# Nanobody mutations at the interface with a CRM domain-containing protein

The target is a CRM domain-containing protein.

Target sequence: MEGSSGRAGISKRGIELADYVPKAVLSRAKSDQIEISVRIGRSGITEAVLGELSEQLDKRRLVKVKANRGAVRGSGERAELFEGLATATNSRLVFQRGNVAVFWFG

Starting nanobody, numbered sequentially along the chain: EVQLVESGGGLVQPGGSLRLSCAASGFRIQYNIMSWVRQAPGKGLEWIGRIDVVANTDYNPSLQSLVTISRDNSKNTLYLQMNSLRAEDTATYYCARHSYTTGELEYWGQGTTVTVSS

Predicted complex (target, then binder):
């Protein structure tokens, strides 16, 4: 703990991100059988996007997200956006290719 | 290279207001959870508050009436507005980025010093 604060202020939601991802989850995340069910537009990560992704993660555990054209300017920003989305939903980024990423809530 | 540079500190009278800035480079603040922390002379670190990726803020309850955190993503800059300053608010103020994996503060700025004195 780097400073005097409330516990929520230093640690992100109290979920430990060091947990391993099972091989079966990784294999499913790479498969063509997961449909894109959440899309991110030019507004980026919004409350609506976070709410929808969180609901689907609660239901399905594996959710595929697409960053639509114009959501980011390049691969560097896209990686940051997907990492930010995982952080904001307390989920794991388990697959990414191009504009598409899969998140897991184990 | 990740870098955070705080500015806007200085001498202010009790009851005064001040806005601090934190310019980030090497990463985009809009995709990160960012915090402000302060350290009064001879004291430990005190967390002030944070702003998340959708700009929701959360504050140390003891400071919440005095401070407002905001950001300007187009300038990649984080702000701390402080009002009704008192002598006990004299401190070095830091901005910091939370670790993606641990949630702990991992990258810190150099700090900017605020002195509240008549």
């Amino acid at each position: 703990m780097e400073g005097s604060s409330g516990r929520a202020g230093i640690s992100k939601r109290g979920i430990e991100l060091a947990d391993y991802v099972p091989k079966a989850v990784l294999s499913r995340a790479k498969s063509d059988q997961i449909e894109i069910s959440v899309r991110i537009g030019r507004s980026g990560i919004t409350e609506a996007v976070l709410g929808e992704l969180s609901e689907q993660l609660d239901k399905r555990r594996l959710v595929k997200v697409k960053a639509n054209r114009g959501a980011v300017r390049g691969s560097g920003e896209r990686a940051e956006l997907f990492e930010g989305l995982a952080t904001a939903t307390n989920s794991r980024l388990v697959f990414q290719r191009g504009n598409v990423a899969v998140f897991w809530f184990g | 290279e990740v870098q955070l540079v705080e500015s806007g500190g200085g001498l202010v009278q009790p009851g005064g207001s001040l806005r601090l800035s934190c310019a980030a480079s090497g990463f985009r603040i809009q995709y990160n959870i960012m915090s402000w922390v302060r350290q009064a002379p001879g004291k430990g670190l005190e967390w002030i508050g944070r702003i998340d990726v959708v700009a929701n803020t959360d504050y140390n309850p003891s400071l919440q009436s005095l401070v407002t955190i905001s950001r300007d993503n187009s300038k990649n800059t984080l702000y701390l507005q402080m009002n009704s300053l008192r002598a006990e608010d004299t401190a070095t103020y830091y901005c910091a980025r939370h670790s993606y994996t641990t949630g702990e503060l991992e990258y810190w700025g150099q700090g900017t010093t605020v002195t509240v004195s008549s």

All structures and binding outcomes here are computed predictions, with no experimental measurements behind them.

## R50Q/G103Y

In the starting binder, R50 in CDR2 grazes target I10, and G103 in CDR3 grazes target S11 and K12. In the R50Q/G103Y variant, predicted binding is far weaker than in the starting design. No reliable bound structure emerges. The lost charge or the bulky replacement for a flexible glycine could be responsible, but the two cannot be separated. The starting design stays.

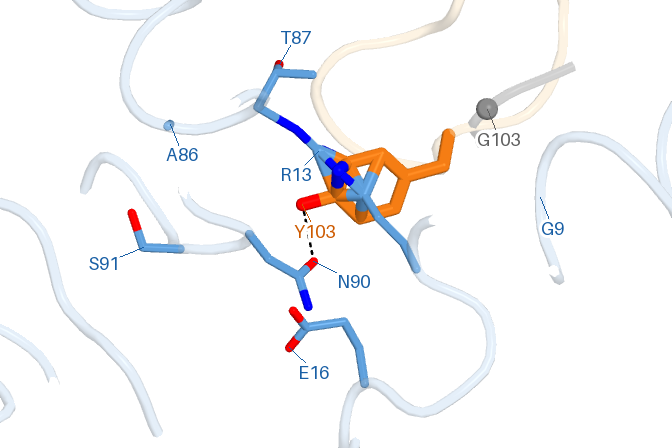
G103Y, with the old residue in gray, the new side chain in orange and target residues, including R13, E16 and T87, in blue. The close-ups each come from a single predicted structure, whose polar contacts are dashed; only those that persist from model to model count as bonds in the text.

## T102N/L105M

Both mutations lie in the binder's CDR3, where T102 has no consistent target contact and L105 only brushes target I10. T102N/L105M improves predicted binding. The binder shifts on the target, yet neither new side chain holds a contact, so the contacts do not explain the gain. Both mutations are carried forward in the best design so far.

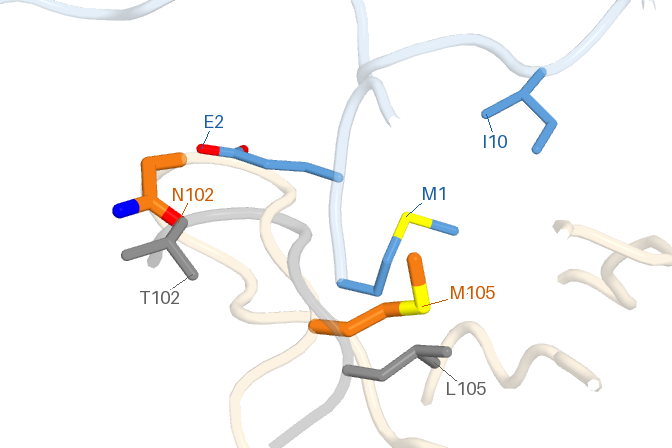
T102N and L105M, shown with target M1, E2 and I10.

## V54I

Binder V54, in CDR2, rests against target I45, T46, E47 and L50. Predicted binding after V54I remains comparable. Isoleucine meets the same residues, while the binder moves and its N56 loses a hydrogen bond to target E47. The site appears to tolerate a slightly larger aliphatic side chain without rewarding it, and valine is kept.

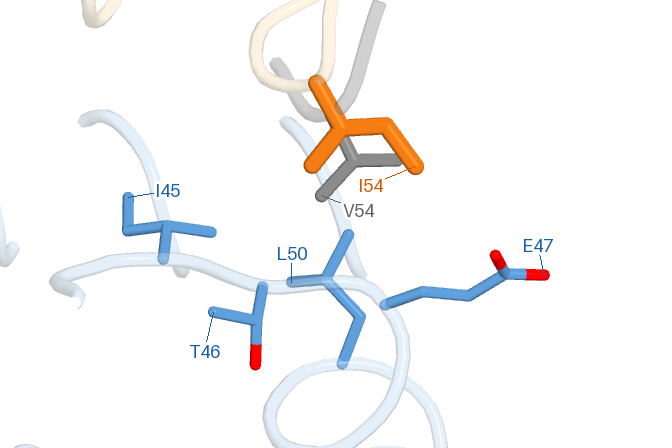
V54I, shown with target I45, T46, E47 and L50.

## F27D/V53I

Binder F27 in CDR1 lightly touches target E80, and V53 in CDR2 skims target I45, L50, G84 and A88. In the F27D/V53I variant, modelled binding is much weaker than in the best design so far. The binder cannot be placed with confidence. An aspartate near target E80 may be repelled, and losing the phenylalanine may unsettle CDR1, although crowding by I53 is also possible.

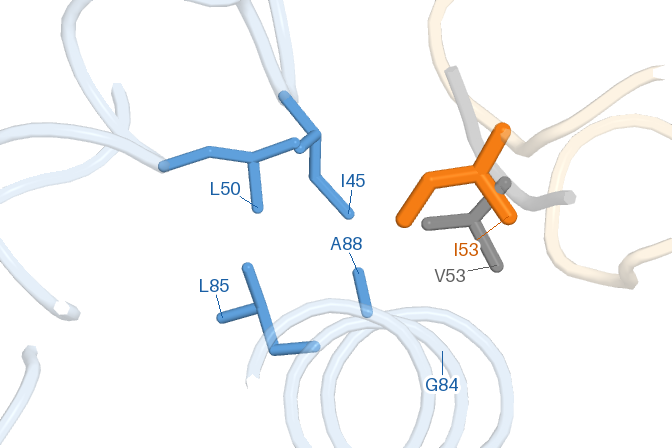
V53I, shown with target I45, L50, G84, L85 and A88.

## Y31N/D58N

Binder Y31 in CDR1 lies against target I45, E77, E80 and L81 and hydrogen-bonds to E77. Binder D58 in CDR2 has only a glancing contact with target S11. Y31N/D58N is predicted to weaken binding greatly. There is no dependable pose to inspect. Asparagine is probably too small to cover the surface that the ring covers, but D58N may share the blame.

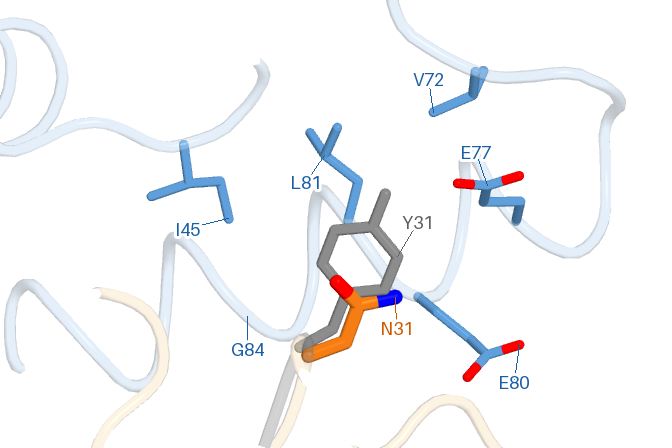
Y31N laid onto the earlier design's pose, with target residues including I45, E77, E80 and L81.

## N102T/E104I

This design restores threonine at binder position 102 and replaces a nearby CDR3 glutamate. Neither N102 nor E104 has a stable partner on the target. Computed binding deteriorates after N102T/E104I. In the altered pose, T102 meets target I15, I104 grazes target S11, and binder V53 settles against target A88. These additions do not explain the loss, and they show that extra contacts need not make a better design.

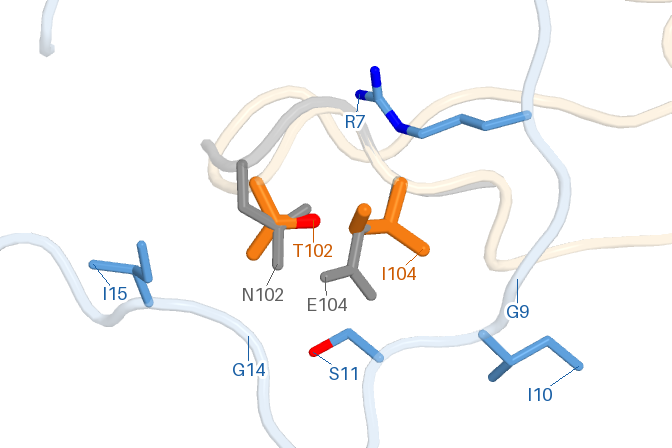
N102T and E104I, with the old binder laid onto the new pose and target residues including I10, S11 and I15.

## Y100R

Binder Y100 in CDR3 leans on E83 and A86, in a helical stretch of the target. In the Y100R variant, the predicted interaction is weaker than in the best design so far. Its binding geometry is uncertain. Arginine might seem a natural partner for target E83, but the result suggests that a flat ring suits this spot better than a long, flexible cation.

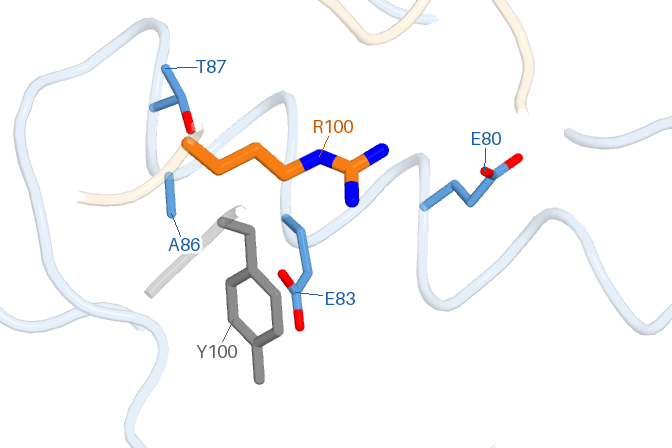
Y100R, shown with target E80, E83, A86 and T87.

## R28E/E104T

Binder R28 in CDR1 lies against target E77 and E80, forms salt bridges with both, and makes a backbone hydrogen bond to E80. Binder E104 has no lasting contact. R28E/E104T sharply weakens predicted binding. No trustworthy pose results. Reversing the charge beside the target's glutamates would plausibly turn attraction into repulsion, though this design does not isolate that effect.

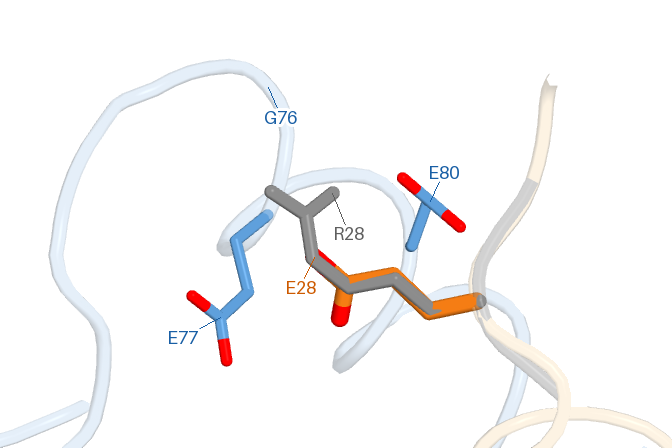
R28E laid onto the earlier design's pose, with target G76, E77 and E80.

## N32Y

Binder N32 follows Y31 in CDR1 but does not consistently reach the target. Predicted binding improves greatly after N32Y. The pose adjusts, and Y32 lies against target E80 and E83 and hydrogen-bonds to E83. Tyrosine probably suits this acidic helix because its ring can cover the carbon stems of glutamates while its hydroxyl reaches a carboxylate. N32Y joins T102N/L105M in the best design so far.

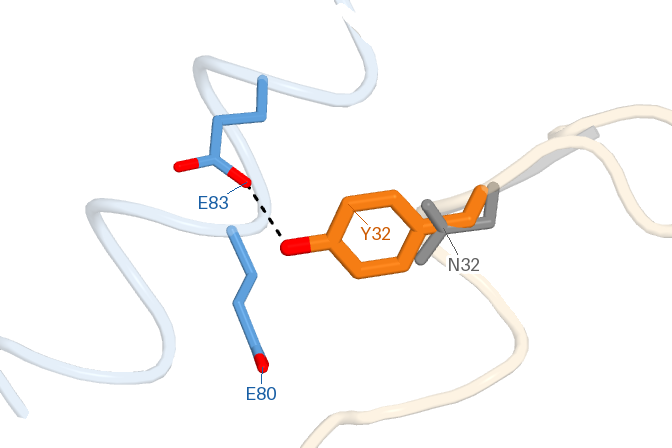
N32Y, shown with target E80 and E83.

## R50K/Y100H

In the current pose, binder R50 brushes target G6 and R7, and binder Y100 rests on target E83. R50K/Y100H improves computed binding. H100 keeps the contact with E83 and adds a hydrogen bond to target T87, while K50 has no regular partner. As the binder shifts, its Y32 switches its hydrogen bond from target E83 to E80. A compact polar ring may fit well between E83 and T87, but neither mutation can be credited alone. Both are carried forward.

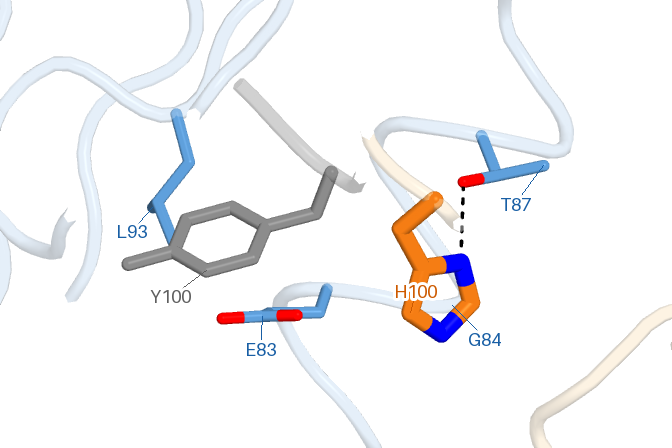
Y100H, shown with target E83, G84, T87 and L93.

## R28N/G103D

Binder R28 still forms salt bridges with target E77 and E80, while G103 now grazes target S4. In the R28N/G103D variant, binding is expected to be weaker than in the best design so far. N28 touches E80, keeps the backbone hydrogen bond and adds another to the same residue, but the salt bridges are gone. D103 finds no firm contact, and binder H100 moves against target T87. Neutral hydrogen bonding seems an incomplete substitute for charge pairing, and the added aspartate may also carry a cost.

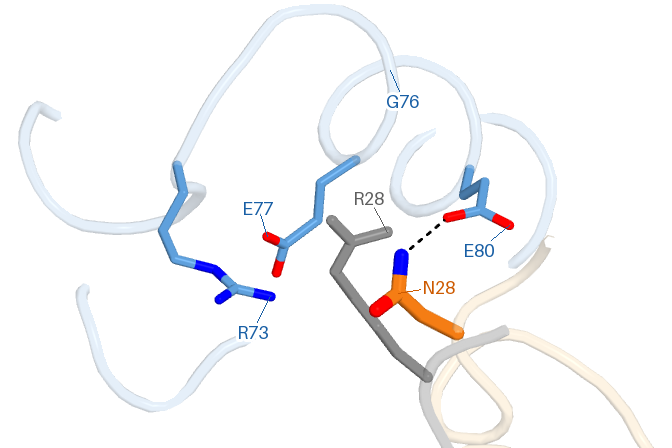
R28N, shown with target R73, G76, E77 and E80.

## Y31W

This mutation enlarges the binder ring that sits against target I45, E77, E80 and L81 and hydrogen-bonds to E77. Y31W severely weakens modelled binding. The complex has no well-defined arrangement. Aromatic character alone is evidently insufficient: the site probably depends on tyrosine's size and the placement of its hydroxyl, which neither tryptophan nor asparagine reproduces.

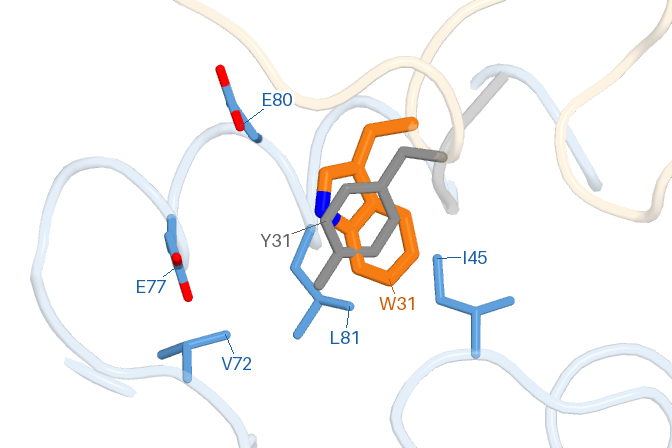
Y31W, shown with target I45, V72, E77, E80 and L81.

## T101Y

Binder T101 in CDR3 makes only faint contact with target I10 and S11. After T101Y, predicted binding stays about the same. In a shifted pose, Y101 rests on target E83 and hydrogen-bonds to it, and binder V53 meets target G84. The contacts do not reveal why this brings no net benefit. Threonine is retained.

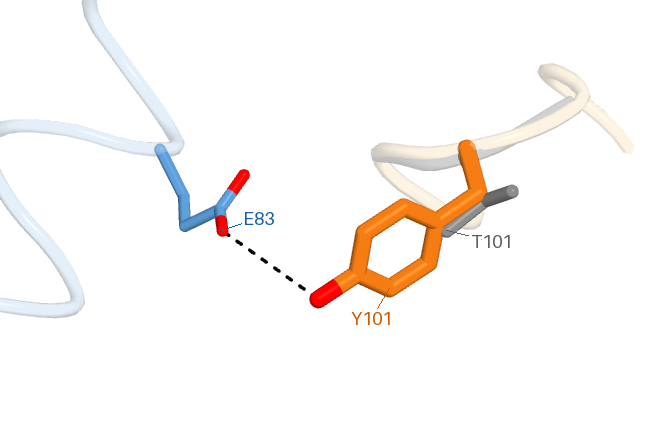
T101Y beside target E83, with the old binder laid onto the new pose.

## Y32H/T101V

Binder Y32 lies against target E80 and hydrogen-bonds to it, while T101 skims target I10 and S11. In the Y32H/T101V variant, computed binding is far weaker than in the best design so far. H32 scarcely reaches E80 and V101 holds no contact, although binder H100 shifts against target T87. Histidine may be too short to do tyrosine's job, in keeping with the gain from N32Y, but T101V could contribute.

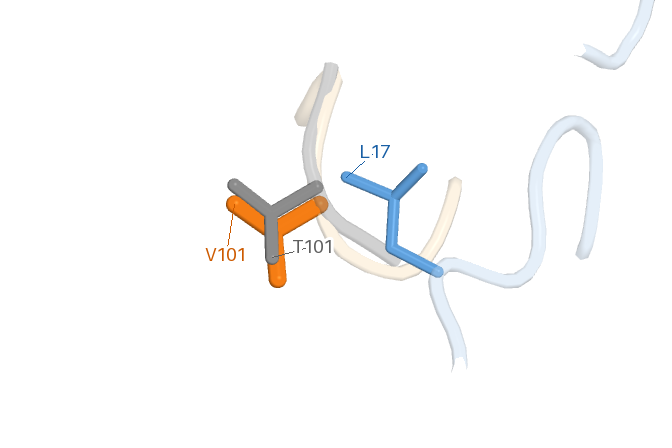
T101V and target L17, with the old binder laid onto the new pose.

## S35K/V54I

Binder S35, at the end of CDR1, has no persistent target contact, and V54 sits against target I45, T46 and L50. S35K/V54I weakens predicted binding. K35 does not engage the target, while I54 keeps valine's contacts and adds target E47. The binder moves, losing the hydrogen bonds from its Y32 to target E80 and its N56 to target E47. Its H100 meets target T87, but its E104 approaches the like-charged target E83. Since V54I alone is neutral in an earlier background, the lysine may be disturbing the fit indirectly.

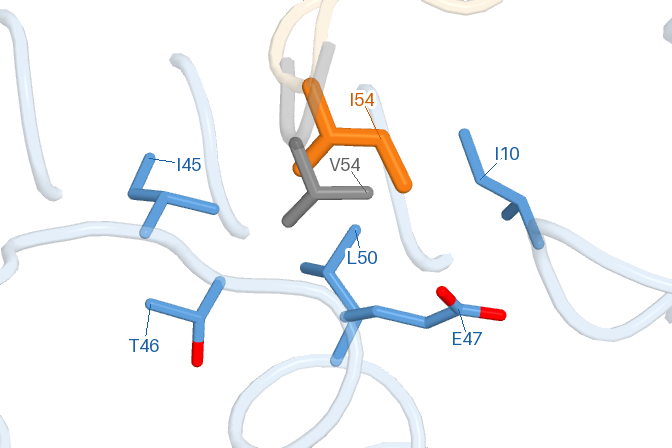
V54I, shown with target I10, I45, T46, E47 and L50.

## R28G

Glycine removes the binder side chain that touches target E77 and forms salt bridges with E77 and E80. Modelled binding deteriorates steeply after R28G. The backbone hydrogen bond to E80 survives, and the new pose brings binder framework residue L45 against target M1. This single mutation isolates the value of arginine, which likely comes from charge pairing, though glycine may also loosen the loop.

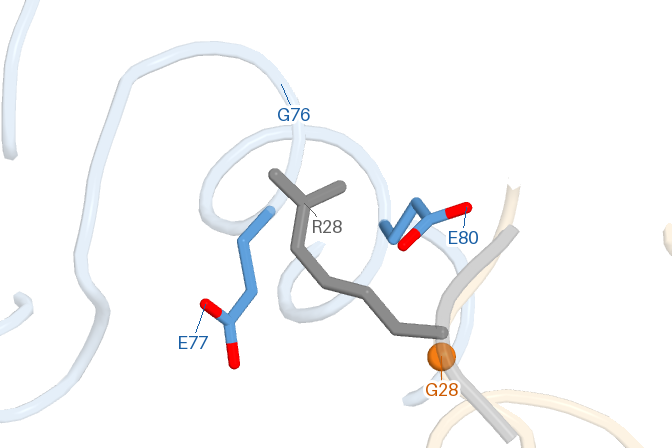
R28G, shown with target G76, E77 and E80.

## Y31W/V54H

Binder Y31 and V54 both touch target I45. Y31 also covers target E77, E80 and L81, and V54 covers target T46 and L50. In the Y31W/V54H variant, predicted binding is much weaker than in the best design so far. No credible pose is found. Y31W alone already causes a large loss, so this design says little about V54H except that it offers no rescue.

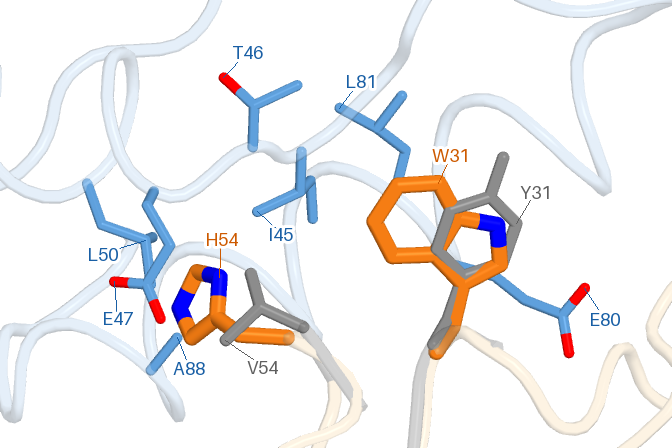
Y31W and V54H laid onto the earlier design's pose, with target residues including I45, T46, L50, E80 and L81.

## R28Q/S35T

Of these CDR1 residues, R28 pairs with target E77 and E80, while S35 has no regular contact. R28Q/S35T is predicted to weaken binding greatly. Q28 keeps the contact with E77 and the backbone hydrogen bond to E80 but cannot form salt bridges. T35 remains unengaged, and binder L45 shifts onto target M1. S35T is not tested alone, but the loss fits the other mutations at position 28, all of which remove the positive charge.

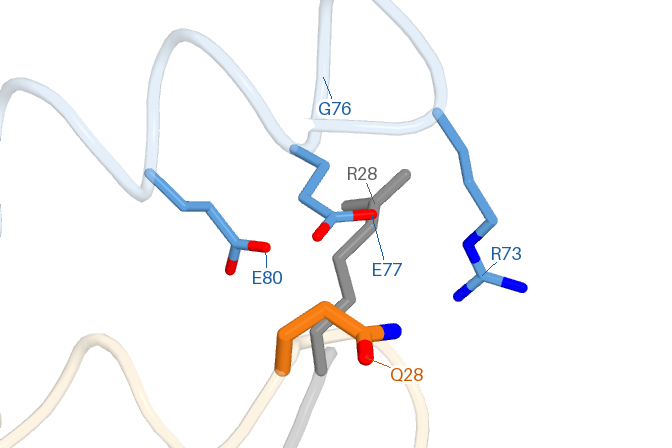
R28Q, shown with target R73, G76, E77 and E80.

## I33S/K50H

Binder I33 in CDR1 rests on target T87, and K50 in CDR2 has no stable contact. Computed binding deteriorates sharply after I33S/K50H. Neither new residue holds on to the target, and in the shifted pose binder R28 loses its salt bridges with target E77 and E80. Isoleucine may help brace CDR1 in position, although K50H could also cause the movement.

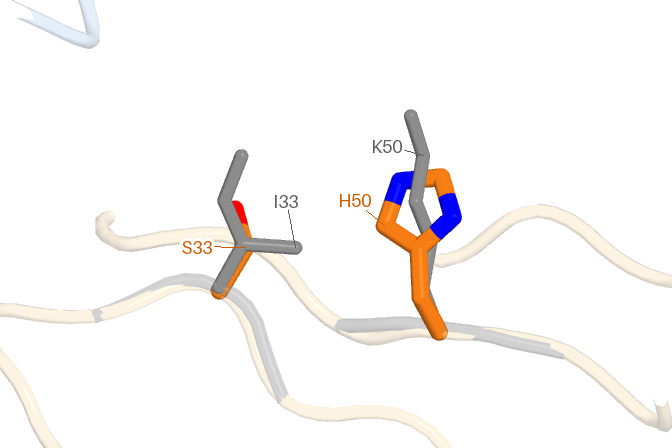
I33S and K50H, with the old binder laid onto the new pose and no target residue close enough to be drawn.

## The best design: N32Y/R50K/Y100H/T102N/L105M

The best design overall combines T102N/L105M, N32Y and R50K/Y100H. It is predicted to bind far better than the starting design, and its interface is modelled with confidence.

Final sequence: EVQLVESGGGLVQPGGSLRLSCAASGFRIQYYIMSWVRQAPGKGLEWIGKIDVVANTDYNPSLQSLVTISRDNSKNTLYLQMNSLRAEDTATYYCARHSHTNGEMEYWGQGTTVTVSS

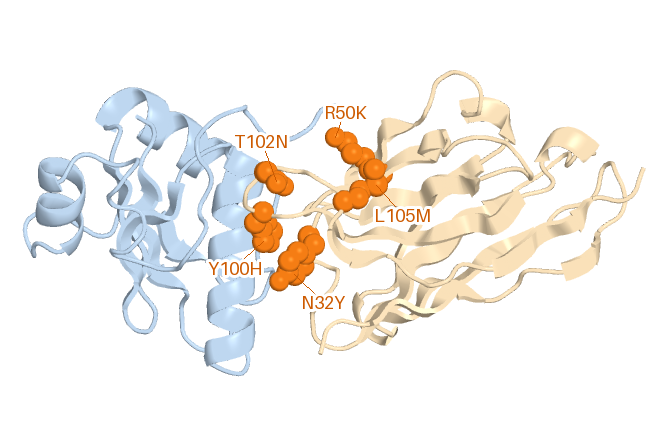
The whole final complex, with the target in pale blue, the binder in pale orange and the side chains that differ from the start as orange spheres.

## What this target wants from a binder

The predictions favor a CDR1 matched to the acidic helix that carries target E77, E80 and E83. Binder position 28 does best with arginine, which forms salt bridges with E77 and E80. Position 31 favors tyrosine, which covers target I45, E77, E80 and L81 and hydrogen-bonds to E77. Another tyrosine at position 32 engages target E80 and gives the only gain traced to a single mutation.

Around this core, the favored binder places I33 against target T87 and has a ring at position 100, where histidine touches target E83 and hydrogen-bonds to T87. In CDR2, small aliphatic side chains suit the patch around target I45: V53 meets I45, and V54 meets I45, T46 and L50. Binder N56 hydrogen-bonds to target E47, and framework W47 rests on target M1. Binder K50, N102 and M105 arrive in paired mutations and hold no steady contacts, so their individual value is unknown.

The predictions argue against removing or reversing the charge at binder position 28, replacing Y31, or putting arginine at position 100. Paired mutations also warn, less directly, against shorter side chains at positions 32 and 33. Added contacts at positions 101 and 102 bring no predicted gain in the designs tried, so a new contact is best judged by how the whole interface responds.